# Designing a minibinder for a Caenorhabditis nigoni MATH domain-containing protein

Target sequence: MGTSKREFSMKLVVDSISSMEDGREYSVTEEHFGVPWKIKVLNLDGSLSFFLYCLQPKNGTWSIETILEFKVSTGIDSFSSKHKRRYQNSDRDSQIEWGWSNLVSAQRMVDHSEGRNNSETIFEIKVEIKSMTGCGKENLRNFDESVKECSDVVLVVKDREF

Starting binder, 84 residues: MKTVTTYLKDIELEASYDEETGIITIVFTQDDEEMEEVSMKVYTFEELLQNLLSNVGQMGVNVTYEETEEAQEEFYELYERIVN

A model of the two together, with the target as the first chain:
């Protein structure tokens, strides 16, 4: 009776942050609950980016409500964050990626690994699917949620940086 | 032990620090609903501030320079307790 949770984890492991080619995308793609998902990690000028993409085709209207937990760890340090996020496609808008750009804590982890014997860096995302509408396997459908629009105001603060 | 609460527009930020672990946790609440939670080891004030602003921006809230200045003062006080 209602005991199953729809959740999954994906991992990307690098041998050393310092060995990552600058500007090169490192990625892993897996299918979960009938939807393809991709981790993307990029180290650019010492700034670490870590994103989860939903690769569901951009045809039709669909949405996936999630709770995302991002974790980055070495043998010494860790960072974690947990967010409610909506992936979606509609005639007006598409939001297929969520993640972190210029993560300062991850930058500190890169500095630590450069001063130590080759500690692996583990990028992990835990995903709990709260609802899926218009996509995925037939047994995962929930049509009532697809008309709710999180909308175009989800964008990051535009030109502000510090 | 210490908790600092501040606001950026309609977002409540509750920052707490665990002296035993050195981890700061920031809980972001909008419309009485907890939206996000971030936990990190505190390194510099700039890192704390950048994380705060990035999360607020991802929640879709535009923040003026004046509003940012007010939040900086509250978070600087928390940072001082952590590192000094």
């Amino acid at each position: 009776m209602g005991t199953s949770k729809r959740e999954f984890s994906m991992k990307l492991v690098v041998d050393s942050i310092s060995s990552m080619e600058d500007g090169r995308e490192y990625s892993v793609t897996e299918e979960h609950f009938g939807v393809p998902w991709k981790i993307k990690v990029l180290n650019l000028d010492g700034s670490l980016s870590f994103f989860l993409y939903c690769l569901q085709p951009k045809n039709g209207t669909w949405s996936i409500e999630t709770i995302l937990e991002f974790k980055v760890s070495t043998g010494i340090d860790s960072f974690s964050s947990k967010h409610k996020r909506r992936y979606q496609n509609s005639d007006r808008d598409s939001q297929i990626e969520w993640g972190w750009s210029n993560l300062v804590s991850a930058q500190r982890m890169v500095d630590h690994s450069e001063g130590r014997n080759n500690s692996e860096t583990i990028f992990e995302i835990k995903v709990e699917i709260k609802s899926m509408t218009g996509c995925g396997k037939e047994n995962l459908r929930n049509f009532d949620e697809s008309v709710k629009e999180c909308s175009d105001v989800v964008l990051v603060v535009k030109d502000r940086e510090f | 032990m210490k908790t600092v609460t501040t606001y950026l527009k309609d977002i409540e930020l509750e920052a707490s620090y665990d002296e035993e672990t050195g981890i700061i946790t920031i809980v972001f609440t909008q419309d009485d609903e907890e939206m996000e939670e971030v936990s990190m080891k505190v390194y510099t004030f700039e890192e704390l501030l950048q994380n705060l602003l990035s999360n607020v921006g991802q929640m879709g809230v535009n923040v003026t320079y004046e509003e940012t200045e007010e939040a900086q003062e509250e978070f600087y006080e928390l940072y001082e307790r952590i590192v000094n």

The target site includes strand residues Ser78 to Arg85 and Trp98 to Trp100, loop residues Asp77, Ser101 and Asn102, and helical Arg108 and His112. Every structure and binding change here comes from a computer model's assessment of predicted interfaces, with nothing measured. All mutations are in the binder, and each trial builds on, and is compared with, the best design so far.

## Trial 1: tyrosine in place of Gln50

Gln50 lies in the binder's first helix. The starting design has no reliable docking pose, so its contacts are unknown. What does an aromatic ring do here?

Prediction: The variant should bind about as tightly as the start. Its pose remains uncertain, and the mutation is dropped.

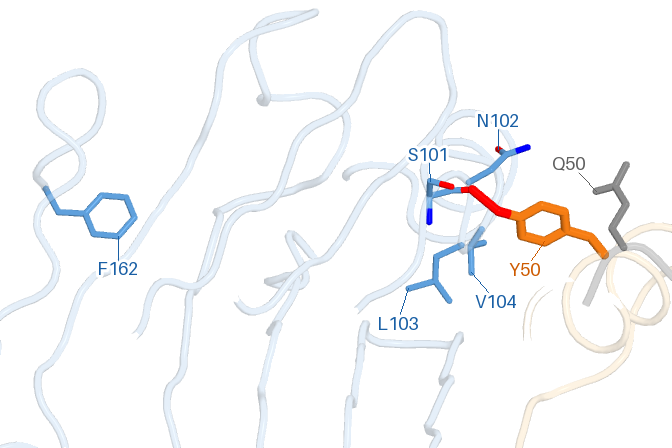
Tyrosine (orange) in place of Gln50 (gray), with target residues in blue, including Asn102 and Val104. Each close-up shows one of several predicted models, with close polar atoms joined by dashes; only those that persist from model to model count as bonds in the text.

## Trial 2: glycine in place of Glu47, isoleucine in place of Gln50

Neither helix residue has known contacts. What happens when both lose their polar side chains?

Prediction: This design is predicted to bind more weakly and is set aside. Glycine can destabilize helices, but without a trustworthy pose the cause stays open.

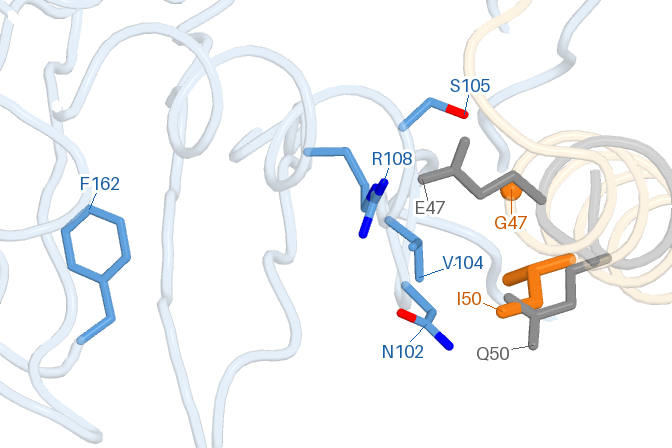
Glycine in place of Glu47 and isoleucine in place of Gln50, with target Val104, Ser105 and Arg108.

## Trial 3: aspartate in place of Glu36

Glu36, in the binder's fourth strand, also has no assignable partners. Does shortening it by one carbon matter?

Prediction: The binder is predicted to bind much more tightly, and Asp36 is kept. A credible pose emerges, with Asp36 packing against and hydrogen bonding to target His83, hydrogen bonding to the Lys84 backbone and forming a salt bridge with Arg85. The shorter side chain probably holds its charge just where these partners can meet it.

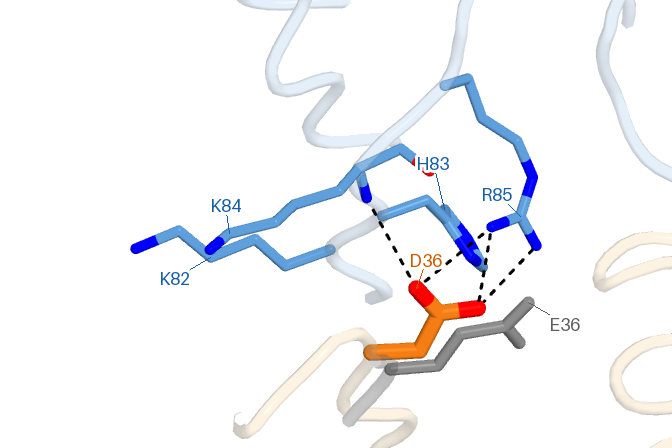
Aspartate in place of Glu36, with target His83, Lys84 and Arg85.

## Trial 4: leucine in place of Glu34, arginine in place of Lys41

Strand residue Glu34 grazes target Lys84, while loop residue Lys41 forms a salt bridge with target Asp77. How does this pair of mutations fare?

Prediction: The pair is predicted to bind more weakly and is discarded. Leu34 still grazes Lys84, and Arg41 keeps the bridge while adding a backbone hydrogen bond to target Arg108. Binder Met35 stops packing on Lys84, and binder Glu47 shifts from target Ser105 to Arg108. These small rearrangements single out neither mutation.

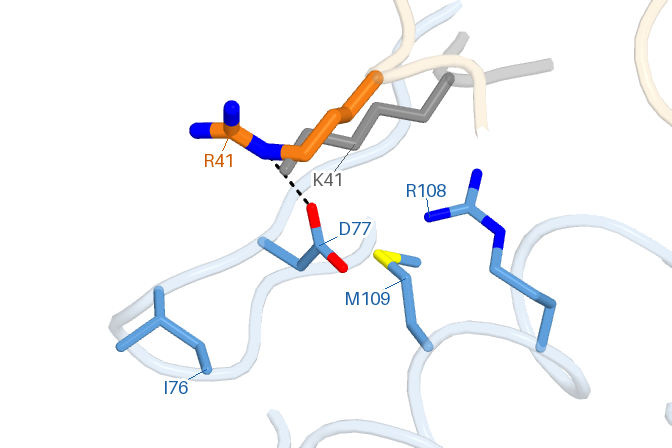
Arginine in place of Lys41, with target Asp77 and Arg108.

## Trial 5: tyrosine in place of Ser54

Ser54, in the first helix, only just reaches target Trp100. What would a much larger side chain do?

Prediction: With Tyr54 the design is predicted to bind far more tightly, becoming the best design so far. The tyrosine lies against target Gly99 and Trp100 and hydrogen bonds to the backbone of Gly99 and Ser101. Glycine leaves room for a flat ring, which likely covers surface that serine could not.

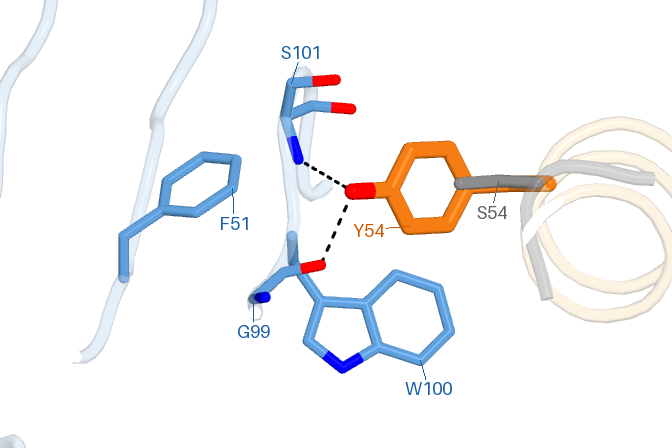
Tyrosine in place of Ser54, with target Gly99, Trp100 and Ser101.

## Trial 6: histidine in place of Gln58

Helix residue Gln58 rests on target Trp98 and hydrogen bonds to the Gly99 backbone. How does histidine compare?

Prediction: The variant is predicted to bind much more weakly, so Gln58 stays. His58 touches target Arg85, Trp98 and Phe162 but loses the hydrogen bond. Binder Lys41 and Gln50 gain contacts, yet binder Asn51 and Tyr54 lose packing on target Trp100 and Gly99 respectively, and binder Tyr43 loses its bond to target His112. The rigid ring may unseat the helix.

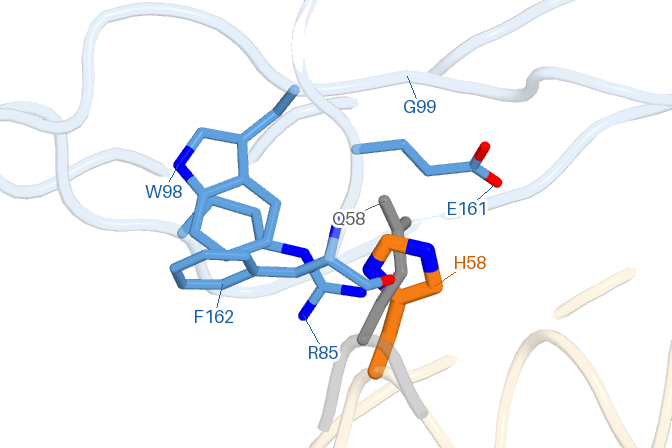
Histidine in place of Gln58, with target Arg85, Trp98, Gly99 and Phe162.

## Trial 7: tyrosine in place of Gln50

In the docked binder, Gln50 brushes target Asn102 and Val104. Does tyrosine behave differently in this setting?

Prediction: Modelled binding is essentially unchanged, and Gln50 remains. Tyr50 packs against both residues, so extra contact need not bring a benefit.

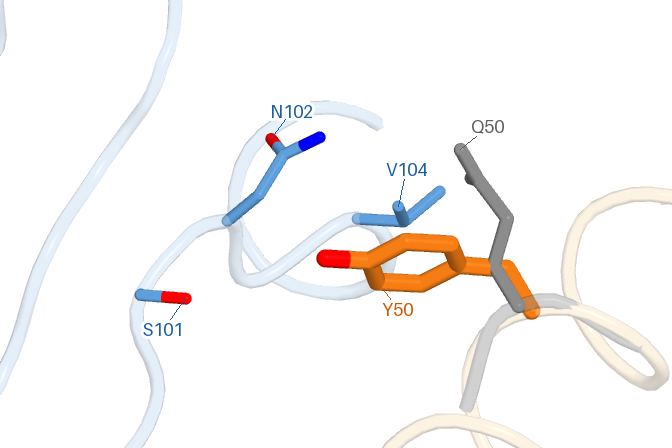
Tyrosine in place of Gln50, with target Ser101, Asn102 and Val104.

## Trial 8: glutamine in place of Asp36, tyrosine in place of Val38

Asp36 engages target His83 and Arg85, and its strand neighbor Val38 nestles against target Phe79, Ser81 and Trp100. What follows from removing the charge and enlarging the neighbor?

Prediction: The design is predicted to bind far more weakly and is dropped. It no longer docks convincingly. Glutamine cannot form the salt bridge and tyrosine may crowd valine's space, but their effects cannot be separated.

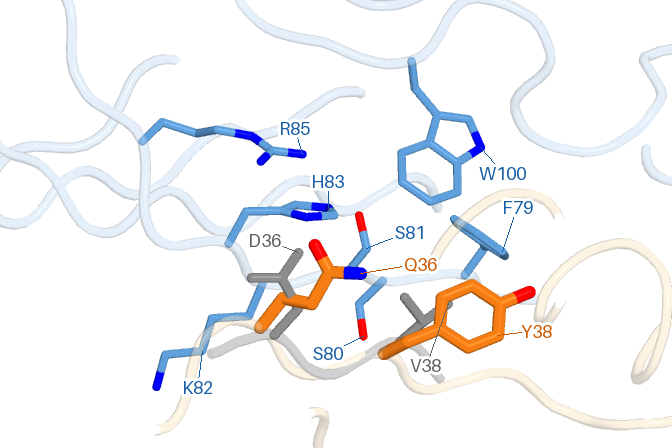
Glutamine in place of Asp36 and tyrosine in place of Val38, with target Phe79, Ser81, His83, Arg85 and Trp100.

## Trial 9: threonine in place of Asp36

Asp36 bonds to target His83 and pairs with Arg85. How does a short, neutral residue that favors strands perform?

Prediction: This variant too is predicted to bind much more weakly, with no dependable pose, so Asp36 stays. Glutamate has the charge and threonine the compactness, yet neither gives a clear pose, suggesting the position needs both.

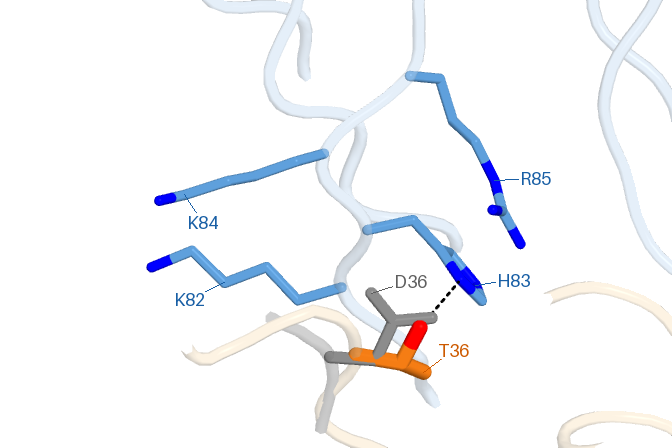
Threonine in place of Asp36, with target His83 and Arg85.

## Trial 10: phenylalanine in place of Tyr54

Tyr54 covers target Gly99 and Trp100 and hydrogen bonds to the nearby target backbone. What is its hydroxyl worth?

Prediction: The binder is expected to bind about equally well, and Tyr54 is retained. Phe54 keeps the packing without the hydrogen bonds, so the ring appears to supply most of the benefit.

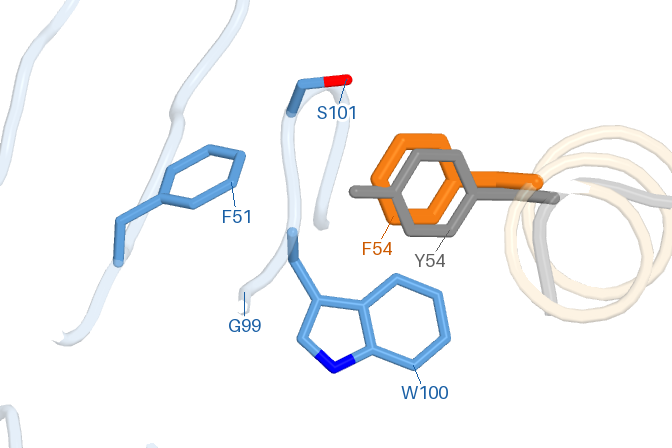
Phenylalanine in place of Tyr54, with target Gly99 and Trp100.

## Trial 11: glutamate in place of Thr44, aspartate in place of Tyr54

Loop residue Thr44 skims target Arg108, while Tyr54 lies on target Gly99 and Trp100. What do two acids do here?

Prediction: The combination is predicted to bind more weakly and is not kept. Glu44 packs on Arg108 and forms a salt bridge with it, but Asp54 retains only the Trp100 contact. Binder Asn51 and Gln58 stop packing on target Trp100 and Trp98, and binder Tyr43 loses its bond to target His112. Losing the ring plausibly outweighs the new bridge, though neither mutation is tested alone.

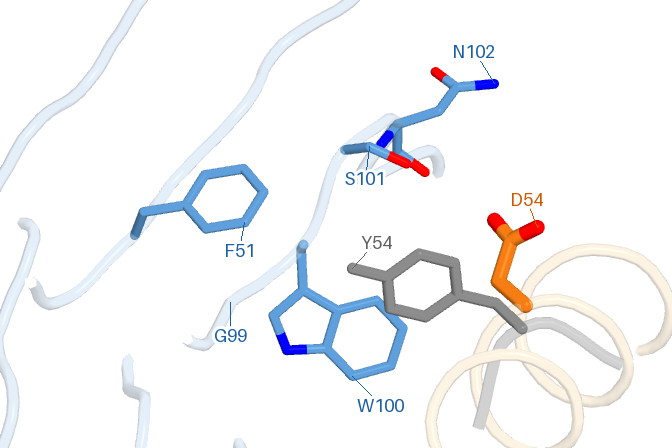
Aspartate in place of Tyr54, with target Gly99, Trp100 and Ser101.

## Trial 12: phenylalanine in place of Met35 and of Tyr43

Strand residue Met35 packs on target Lys84 and pairs with its backbone. Loop residue Tyr43 lies against target Arg108 and His112, hydrogen bonding to the latter. How do two phenylalanines fare?

Prediction: The variant is predicted to bind much more weakly and is discarded. No reliable pose survives, so contacts cannot say whether the bulk at 35, the missing hydroxyl at 43 or both are responsible.

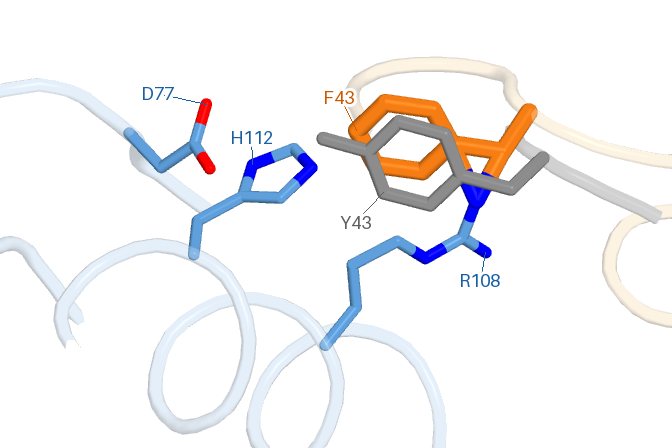
Phenylalanine in place of Tyr43, with target Asp77, Arg108 and His112.

## Trial 13: tryptophan in place of Tyr43

Tyr43 touches both target Arg108 and His112. What does a larger ring change?

Prediction: Computed binding holds about level, and Tyr43 stays. Trp43 packs on Arg108 but leaves His112, while binder Gln50 gains packing on target Val104. The His112 hydrogen bond therefore seems dispensable.

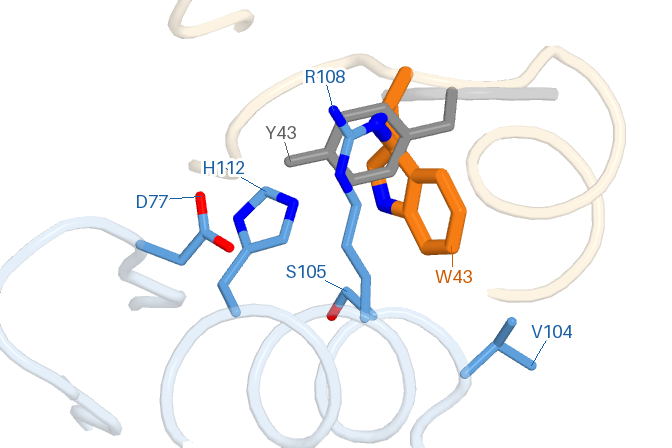
Tryptophan in place of Tyr43, with target Arg108 and His112.

## Trial 14: arginine in place of Tyr54

Tyr54 spans target Gly99 and Trp100. How does a long, positively charged side chain compare?

Prediction: The design is predicted to bind far more weakly, so tyrosine remains. Arg54 hydrogen bonds to the backbone of target Asn102 but gives up the packing. Together with serine, phenylalanine and aspartate, this points to a need for an aromatic ring.

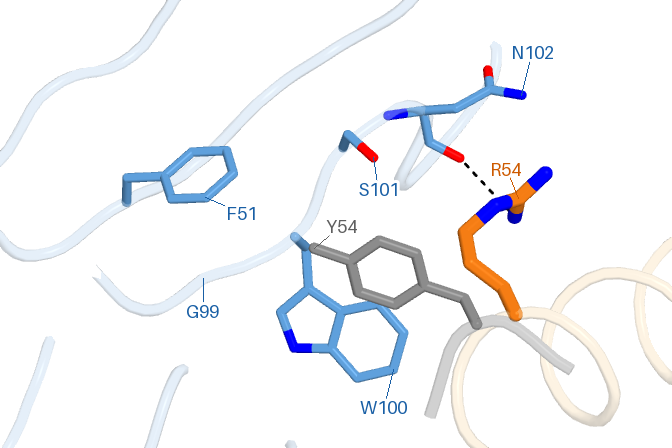
Arginine in place of Tyr54, with target Gly99, Trp100 and Asn102.

## Trial 15: arginine in place of Glu34

Glu34 makes only glancing contact with target Lys84. Does reversing its charge matter?

Prediction: Binding is predicted to stay much the same, and Glu34 is kept. Arg34 likewise hardly meets Lys84, which may explain the tolerance. Binder Tyr43 gains packing on target Asp77 and loses its bond to His112.

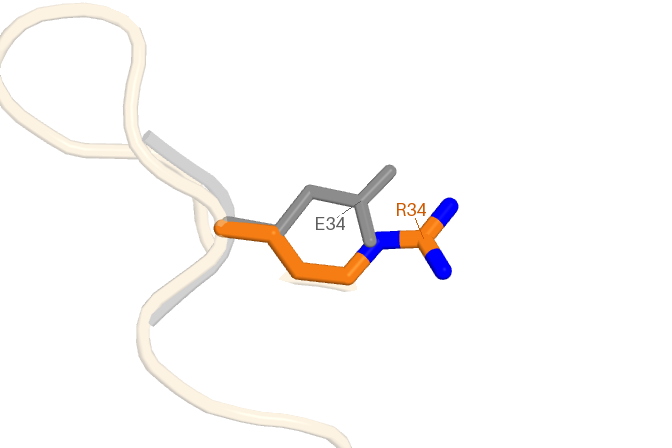
Arginine in place of Glu34, with no target residue near enough to draw.

## Trial 16: tyrosine in place of Gln50, isoleucine in place of Asn51

In the helix, Gln50 lightly touches target Asn102 and Val104, and Asn51 packs on target Trp100. What happens when they change together?

Prediction: This design is predicted to bind more tightly, and both mutations are kept. Tyr50 packs on Asn102 and hydrogen bonds to the backbone of target Ser101, while Ile51 rests on Trp100. Since Tyr50 alone made no difference, the gain likely comes from isoleucine's nonpolar fit against the tryptophan or from the two acting together.

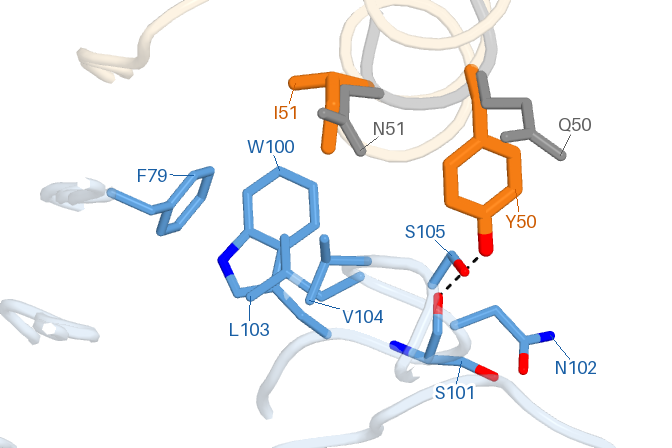
Tyrosine in place of Gln50 and isoleucine in place of Asn51, with target Trp100, Ser101 and Asn102.

## What the predictions favor

The best design overall carries Asp36, Tyr50, Ile51 and Tyr54. It has a confidently modelled interface and is predicted to bind much more tightly than the start.

Final sequence: MKTVTTYLKDIELEASYDEETGIITIVFTQDDEEMDEVSMKVYTFEELLYILLYNVGQMGVNVTYEETEEAQEEFYELYERIVN

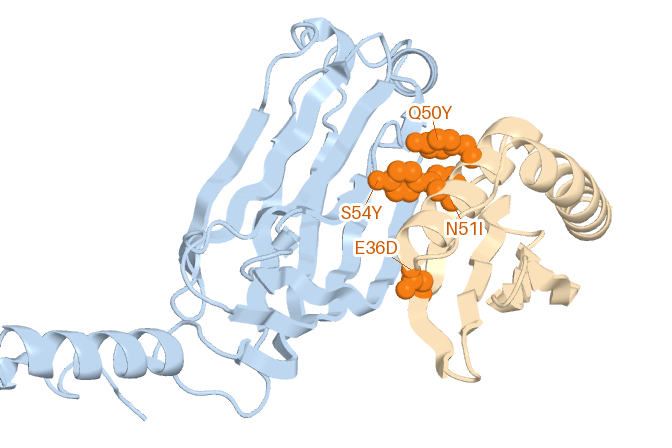
The final complex, target pale blue and binder pale orange, with side chains that differ from the start as orange spheres.

The predictions favor a binder strand that pairs with the target's, through the backbones of binder Met35, Glu37 and Ser39 against target Lys84, Lys82 and Ser80. On that strand, position 36 needs a short acid facing target His83 and Arg85, while binder Val38 and Met40 supply nonpolar packing on target Phe79.

On the helix, they favor an aromatic ring at 54 over target Gly99 and Trp100, isoleucine at 51 alongside tyrosine at 50, and glutamine at 58 against target Trp98. Binder Tyr43 and Glu47 meet target Arg108, and tryptophan also serves at 43.

The predictions argue against a longer or neutral residue at 36, serine or a charged residue at 54, and histidine at 58. Added bulk at 35 or 38 deserves caution, although each is tested only in a pair.